Student: The target is a DUF7041 domain-containing protein from the spider Araneus ventricosus, and its site is mostly helical, with a few loop residues.

The target sequence is MPNSADIRLSESSNSSADVSAVAIKTPAFWSDKPELWFAQLESQFALGNIPVDSTKFHYVIATLNSDDLTCVSDLVLNPFQTDSYNSLKTRLIAQNADSESVRLRKLLSGMELGDKKPSTLLYAMKSLASDGISPELLKSLWMQRLPIQIQQILSVSGDNLQALSKMADSIFEIS

The starting design, a 69-residue minibinder, is SLSPEEKERKIEELRRLAEEAPNELLRRLFLWPIESLEAGDGEEIIDFVIEKLKEKSEEFKEEEERAAQ

The two are predicted to dock like this:
Amino acid sequence: MPNSADIRLSESSNSSADVSAVAIKTPAFWSDKPELWFAQLESQFALGNIPVDSTKFHYVIATLNSDDLTCVSDLVLNPFQTDSYNSLKTRLIAQNADSESVRLRKLLSGMELGDKKPSTLLYAMKSLASDGISPELLKSLWMQRLPIQIQQILSVSGDNLQALSKMADSIFEIS
Amino acid sequence: SLSPEEKERKIEELRRLAEEAPNELLRRLFLWPIESLEAGDGEEIIDFVIEKLKEKSEEFKEEEERAAQ
């Protein structure tokens, strides 16, 4: 059950020409994490009872920076009469796949152990990967960054990744 | 929801903004919500949309002035 009274007490309570409050508060579009941004926005549309396609479309357009808006200008000038929101969502996700490519390239070649603990590196790699790679691949990439002696010891363990990271920390501290 | 008088004021504001728009993209963006408002849709977000489109319109106008220098 949406709490429409609380929504109506939001920032838009100062609209003198309109007694209704703006129900939705979301950050500007996240071009580096478009799928997550849409997930949170769609949750807010549901809570605010905004089901109309064109309304969702107008809202998203309003949140875009000038570069992203220019990239989708054809959808504004030649709009789909149905599914305009879904067309916009699909386009923005596809056009911002380069942000994901940059993250994957950093994950594959740009992260080094340095003076960090193995568990600290694993946490950073998990954060960068989000849900873009399998757990098995994440484990393999992480182990590749560790000293070979640690890799060899860990490779014979059947433990889960959390346990492996603690074991790696212990070995690393001694070396 | 908006009263008929409030809705008409929003529509008139959108028309003025479209006339002053710096390019066809923004003109279309100011005009399109009018169709939604006349259909009874988008009243929940119209103030947010107008505010953000006005900001974009100013950004494009400033960019055009700089490019014309």
């Amino acid at each position: 059950m949406p709490n429409s009274a609380d929504i109506r007490l939001s920032e838009s309570s100062n609209s003198s020409a309109d007694v209704s409050a703006v129900a939705i508060k979301t950050p500007a579009f996240w071009s580096d994490k478009p799928e997550l941004w849409f997930a949170q926005l769609e949750s807010q549309f549901a809570l605010g009872n905004i089901p109309v396609d064109s309304t969702k479309f107008h809202y998203v357009i309003a949140t875009l920076n000038s570069d992203d808006l220019t990239c989708v200008s054809d959808l504004v000038l030649n709009p789909f009469q149905t599914d305009s929101y879904n067309s916009l969502k699909t386009r923005l996700i596809a056009q911002n796949a380069d942000s994901e490519s940059v993250r994957l390239r950093k994950l594959l070649s740009g992260m080094e152990l340095g003076d960090k603990k193995p568990s600290t590196l694993l946490y950073a790699m998990k954060s960068l990967a989000s849900d873009g790679i399998s757990p098995e691949l994440l484990k393999s990439l992480w182990m590749q960054r560790l000293p070979i002696q640690i890799q060899q010891i860990l490779s014979v363990s059947g433990d889960n990744l959390q346990a492996l990271s603690k074991m790696a920390d212990s070995i690393f501290e001694i070396s | 929801s908006l009263s008929p008088e409030e809705k008409e004021r929003k529509i008139e504001e959108l028309r003025r903004l479209a006339e002053e728009a710096p390019n066809e993209l923004l003109r279309r963006l100011f005009l399109w919500p009018i169709e939604s408002l006349e259909a009874g849709d988008g009243e929940e977000i119209i103030d947010f949309v107008i505010e953000k489109l006005k900001e974009k319109s100013e950004e494009f106008k400033e960019e055009e002035e700089r490019a014309a220098q």

How should I read the swaps made to this binder?

Tutor: Every structure and binding outcome here is a prediction from a modelled interface, and none is measured. Each candidate is built on the running best and compared with it.

Student: One candidate combines p.Trp32Leu, p.Asp41Pro and p.Phe48Ile. Trp32, in the binder's second helix, touches target Phe57, His58, Val76 and Pro79. Loop residue Asp41 meets target Val52, and Phe48, in the third helix, meets target Tyr59, Ala62 and Thr63. Would it bind more strongly or more weakly?

Tutor: Far more weakly, the prediction suggests. No reliable binding arrangement emerges, and the three swaps can't be judged separately here.

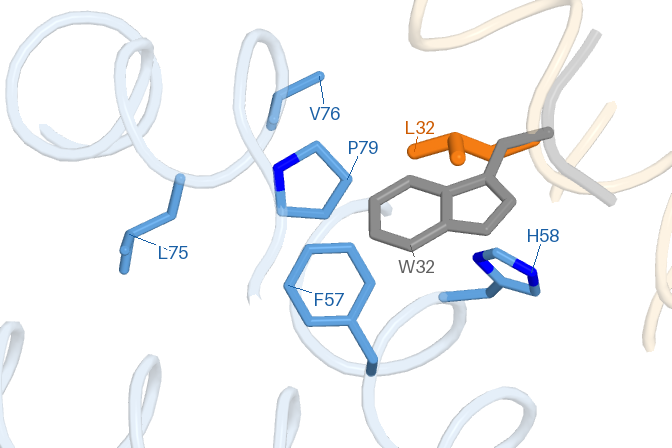
The p.Trp32Leu swap, with the old side chain gray, the new one orange, and target residues including Phe57, His58 and Val76 blue. These views use one predicted model apiece and draw its polar contacts as dashes; a bond that most other predictions lack is treated as absent in the text.

Student: Binder Leu25, in the second helix, rests against target Leu69, Ser73 and Val76. How does p.Leu25Tyr stack up against the running best?

Tutor: Behind it in predicted binding, with the binder's placement uncertain. Tyrosine's ring and hydroxyl may be too bulky and polar for this largely nonpolar patch.

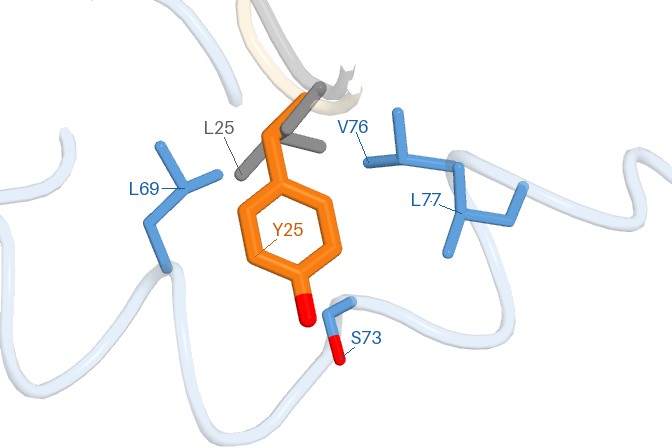
The p.Leu25Tyr swap beside target Leu69, Ser73, Val76 and Leu77.

Student: In the binder's loops, Leu2 has no steady partner, Asp41 meets target Val52, and Ile45 lies on target Thr55 and Tyr59. What is the expected outcome of p.Leu2Glu, p.Asp41His and p.Ile45Phe together?

Tutor: Probably diminished binding. The modelled complex is too uncertain to show which swap is responsible.

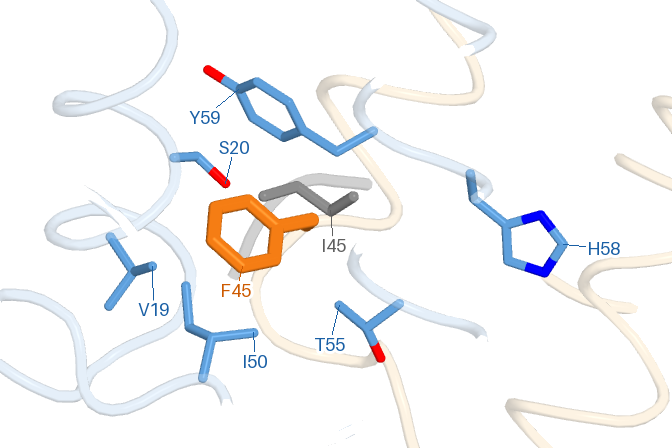
The p.Ile45Phe swap near target Ile50, Thr55, His58 and Tyr59.

Student: Binder Lys7, in the first helix, makes no lasting contact. Leu29, a turn from Trp32, touches target Ile61, Leu69 and Val76. Would p.Lys7Leu, p.Leu29Phe and p.Trp32Phe make a stronger or weaker candidate?

Tutor: A much weaker one is predicted, with no dependable placement. Reshaping two neighbouring interface residues may spoil the helix's fit, though no swap is isolated.

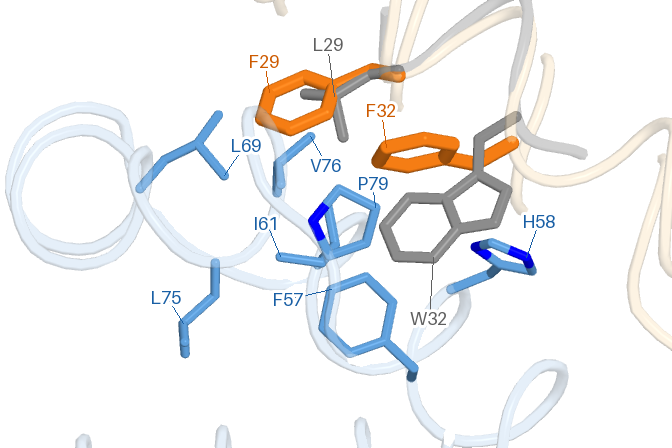
The p.Trp32Phe and p.Leu29Phe swaps near target Phe57, Ile61, Leu69 and Val76.

Student: How does p.Asp41Gly alone compare, at the loop position touching target Val52?

Tutor: Far behind in predicted binding, and the contacts can't be trusted. Glycine frees the backbone, so it may loosen the loop that positions the two binding helices.

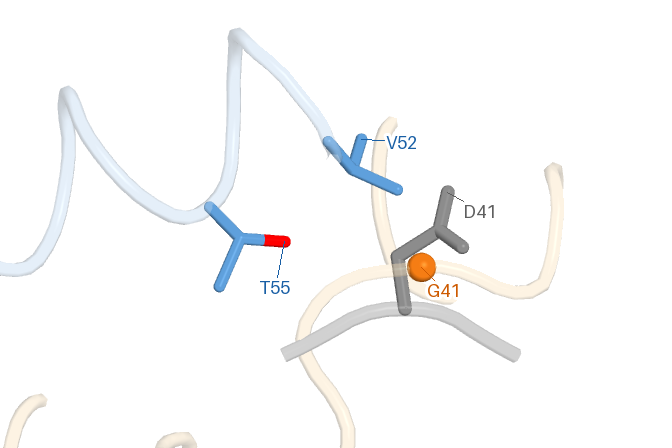
The p.Asp41Gly swap beside target Val52 and Thr55.

Student: What is expected of p.Phe48Ile by itself, replacing the ring over target Tyr59, Ala62 and Thr63?

Tutor: Probably diminished binding. There is no clear docking arrangement, but a shorter, branched side chain plausibly covers less of that surface than a flat aromatic ring.

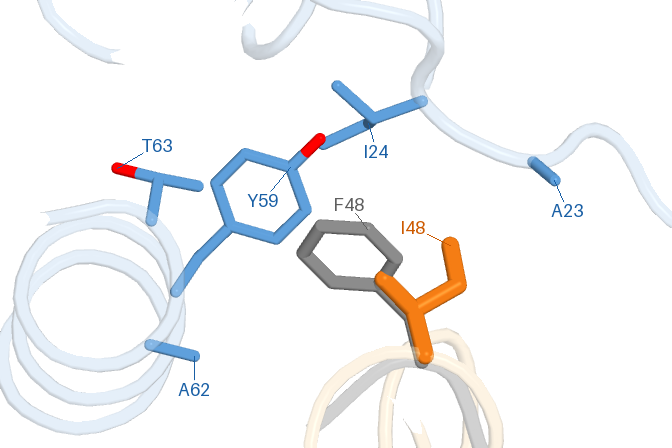
The p.Phe48Ile swap near target Tyr59, Ala62 and Thr63.

Student: Would p.Leu25Ile be stronger or weaker, where leucine meets target Leu69, Ser73 and Val76?

Tutor: Weaker, by prediction. Ile25 keeps target Ser73 and picks up Leu77, but loses Leu69 and Val76. Isoleucine branches closer to the backbone, so the same atoms probably make a poorer shape for this patch.

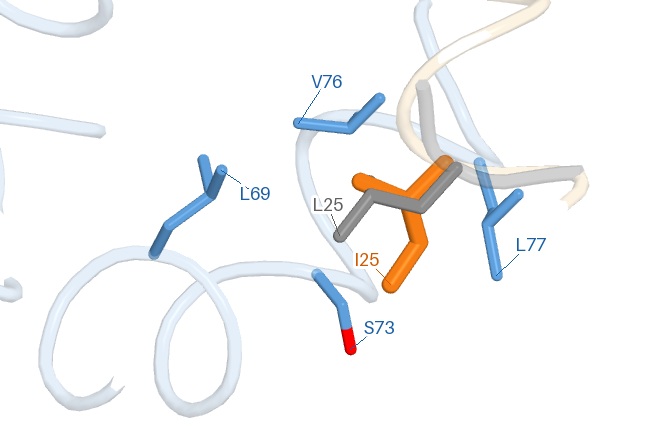
The p.Leu25Ile swap beside target Leu69, Ser73, Val76 and Leu77.

Student: How does p.Trp32Leu stack up alone, replacing the tryptophan against target Phe57, His58, Val76 and Pro79?

Tutor: Ahead in predicted binding, so it becomes the running best. Leu32 touches only target Val76, and binder Glu59 loses its hydrogen bond to target Ser66, so the contacts don't explain the gain. Perhaps a smaller side chain lets the helix settle more comfortably. The earlier triple containing this swap concealed its benefit.

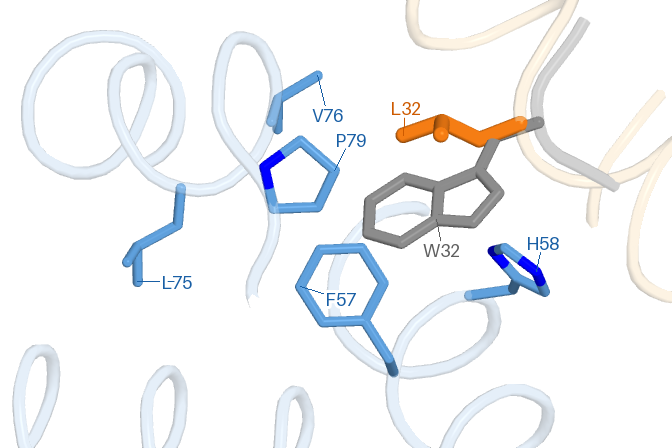
The p.Trp32Leu swap near target Phe57, His58, Val76 and Pro79.

Student: Binder Glu63, in the third helix, has no steady target contact. What is the expected outcome of p.Glu63Arg?

Tutor: Probably improved binding, and it is carried forward with Leu32. Arg63 just grazes target Ser66 and Asp67, while binder Glu59 regains its hydrogen bond to that serine and binder Phe60 settles against it. Replacing a negative charge with a positive one near the target's aspartate likely helps.

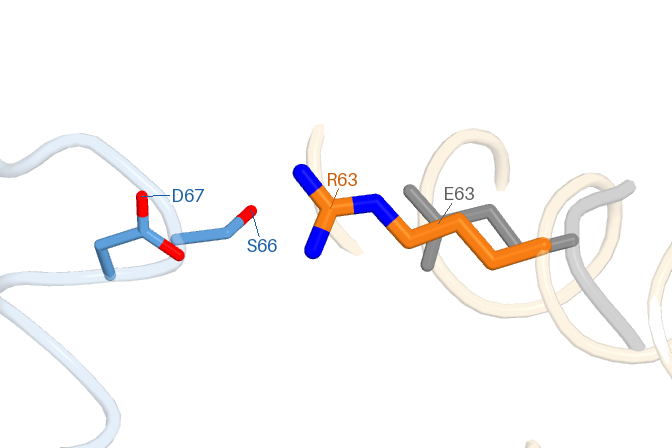
The p.Glu63Arg swap beside target Ser66 and Asp67.

Student: Would p.Leu29Trp make a stronger or weaker candidate, given leucine's contacts with target Ile61, Leu69 and Val76?

Tutor: Far weaker, as modelled. Trp29 keeps those partners and adds target Phe57 and Val72, but binder Lys56 loses its packing against target Ala62. The large ring may prop the surfaces apart, so touching more residues needn't mean fitting better.

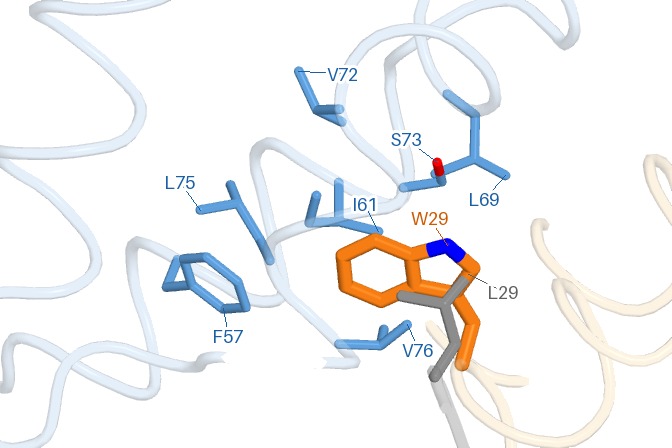
The p.Leu29Trp swap among target Phe57, Ile61, Leu69, Val72 and Val76.

Student: How does p.Ile45Thr compare, where the binder's loop lies on target Thr55 and Tyr59?

Tutor: Roughly level in predicted binding, and it isn't kept. Thr45 touches only target Tyr59, which suggests that a smaller, more polar branched residue covers enough here.

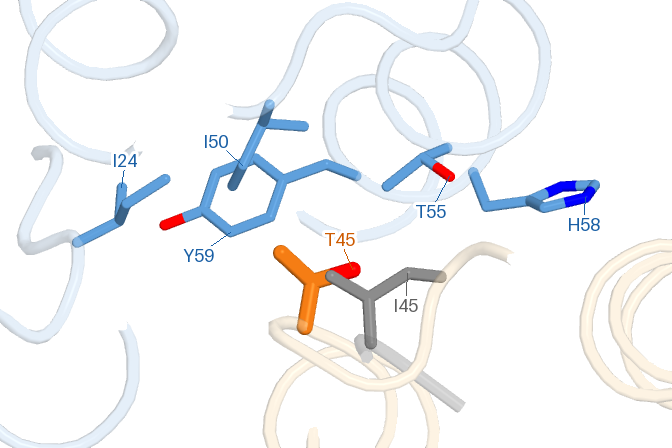
The p.Ile45Thr swap near target Ile50, Thr55 and Tyr59.

Student: Binder Leu25 still meets target Leu69, Ser73 and Val76. What is expected of p.Leu25Ile now that Leu32 and Arg63 are in place?

Tutor: Probably diminished binding again. Ile25 reaches only target Ser73. Binder Arg63 gains a hydrogen bond to target Ser66, but binder Arg28 and Phe60 lose their respective contacts with target Leu77 and Ser66. The preference for leucine's shape seems to hold in both settings.

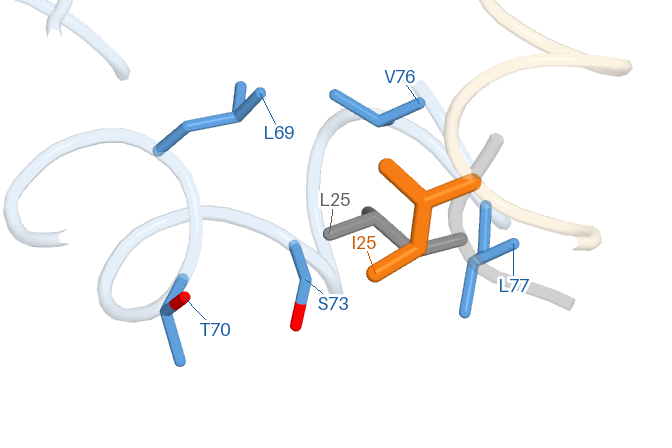
The p.Leu25Ile swap near target Leu69, Thr70, Ser73 and Val76.

Student: At that same leucine, would p.Leu25Pro be stronger or weaker?

Tutor: Much weaker, the prediction says, with no trustworthy placement. Proline lacks the backbone hydrogen used in helical bonding and can't reach as far as leucine, and either could matter.

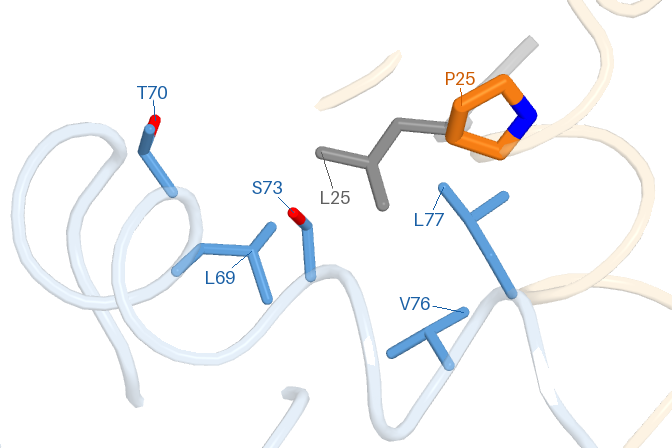
The p.Leu25Pro swap near target Leu69, Ser73 and Val76.

Student: Binder Val49, in the third helix, leans on target His58. How does p.Val49Pro stack up?

Tutor: Far behind in computed binding. The complex is uncertain, but proline probably distorts a helix that supplies much of the interface.

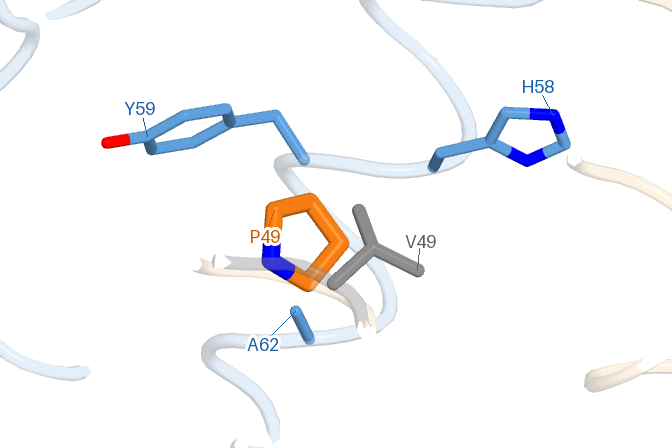
The p.Val49Pro swap beside target His58, Tyr59 and Ala62.

Student: A turn further on, binder Lys52 touches target Ala62. What is the expected outcome of p.Lys52Leu?

Tutor: Probably greatly diminished binding. Leu52 still touches target Ala62, while binder Phe48 no longer does. That small change hardly explains so large a drop, though lysine's charge or flexibility may matter.

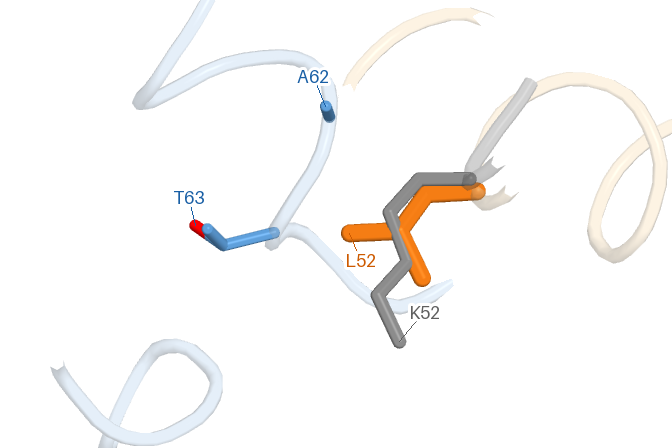
The p.Lys52Leu swap beside target Ala62 and Thr63.

Student: In the binder's second helix, Arg28 touches target Leu77 and Glu38 has no steady partner. In the third, Lys56 hydrogen-bonds to the backbone of target Ala62 and Leu64 and lies against Ala62 and Leu69. Would p.Arg28Lys, p.Glu38Lys and p.Lys56Leu be stronger or weaker?

Tutor: Neither; predicted binding seems equivalent, so the running best stays. Lys28 skims target Val76 and Leu77, and Lys38 remains unengaged. Leu56 lies against target Asn65, Ser66 and Leu69, and binder Arg63 gains a hydrogen bond to that serine. These contacts may offset the lost backbone bonds.

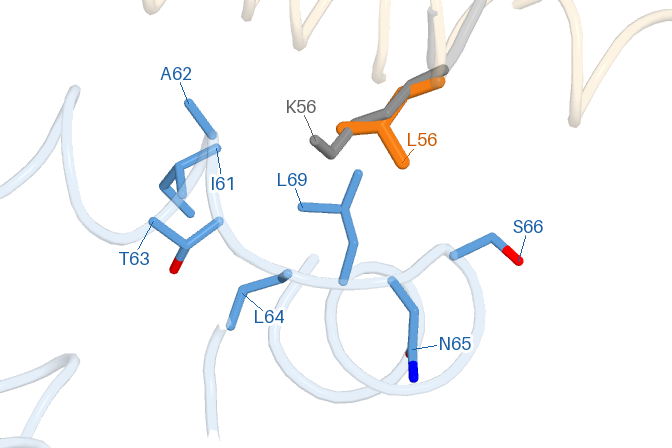
The p.Lys56Leu swap near target Ala62, Leu64, Asn65, Ser66 and Leu69.

Student: How do p.Arg28Lys and p.Lys56Leu compare when joined by p.Leu29Ala, at the leucine facing target Ile61, Leu69 and Val76?

Tutor: Ahead in predicted binding, and all three are carried forward. Lys28 rests on target Val76 and Leu77, Ala29 only brushes target Val76, and Leu56 again meets target Asn65, Ser66 and Leu69. Binder Leu32, Val49 and Glu59 gain packing against target Pro79, Ala62 and Ser66 respectively, though binder Phe48 loses target Ala62. The small alanine may let the helices reseat, but it isn't tested alone, and the previous candidate also differs at position 38.

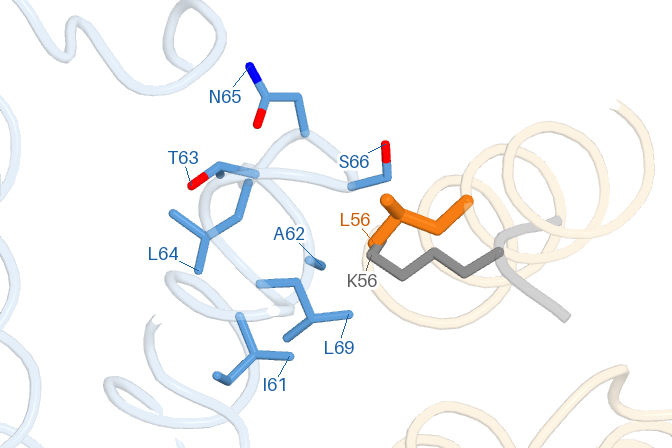
The p.Lys56Leu swap among target Ile61, Asn65, Ser66 and Leu69.

Student: What is expected of p.Asp41Tyr, in the loop against target Val52?

Tutor: Probably unchanged binding, so aspartate stays. Tyr41 keeps the same contact. Since such different side chains both serve, glycine's problem is more likely flexibility or lost packing than lost charge.

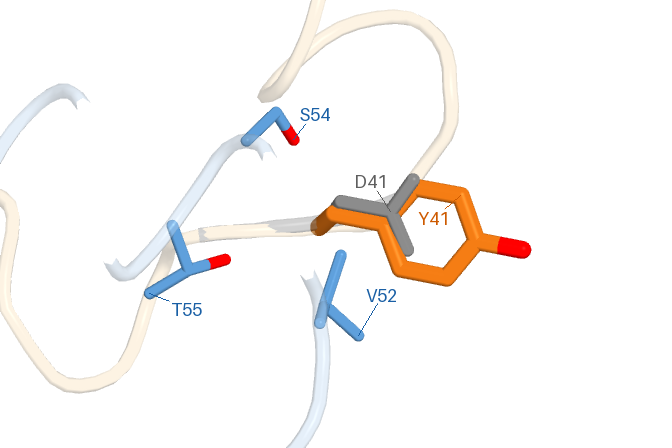
The p.Asp41Tyr swap beside target Val52, Ser54 and Thr55.

Student: Which design is best overall?

Tutor: The one carrying p.Arg28Lys, p.Leu29Ala, p.Trp32Leu, p.Lys56Leu and p.Glu63Arg. It is predicted to bind far better than the start, and its interface is modelled with confidence.

Its sequence is SLSPEEKERKIEELRRLAEEAPNELLRKAFLLPIESLEAGDGEEIIDFVIEKLKELSEEFKEREERAAQ

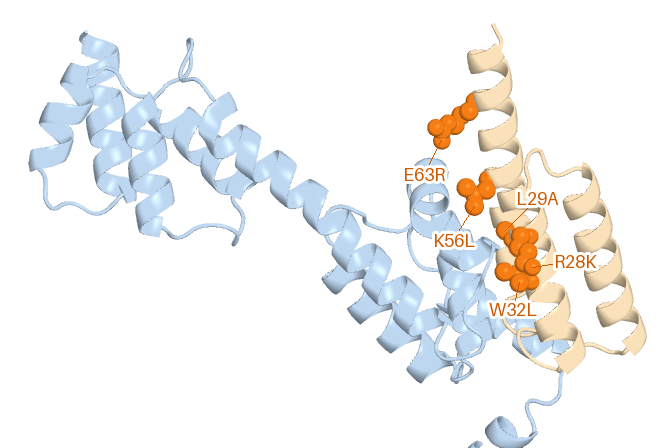
The whole final complex, with the target pale blue, the binder pale orange, and side chains that differ from the start as orange spheres.

Student: So what does this target want from a binder?

Tutor: Along the binder's second helix, the predictions favor modest nonpolar side chains around target Val76: leucine at 25 and 32, and alanine at 29, at least alongside Lys28 and Leu56. Binder Ser36 hydrogen-bonds to target Ser54 and His58, and the backbone of binder Gly42 to target Thr55, though neither position is varied.

Along the third helix, they favor keeping aromatic Phe48 against target Tyr59, and Val49 and Lys52 by target Ala62. They also favor a positive Arg63, which in the final model forms a salt bridge with target Asp67 and joins binder Glu59 in hydrogen-bonding to target Ser66.

The binder's loop tolerates tyrosine at 41 and threonine at 45. The predictions argue against glycine at 41, proline at 25 or 49, isoleucine or tyrosine at 25, tryptophan at 29, isoleucine at 48 and leucine at 52.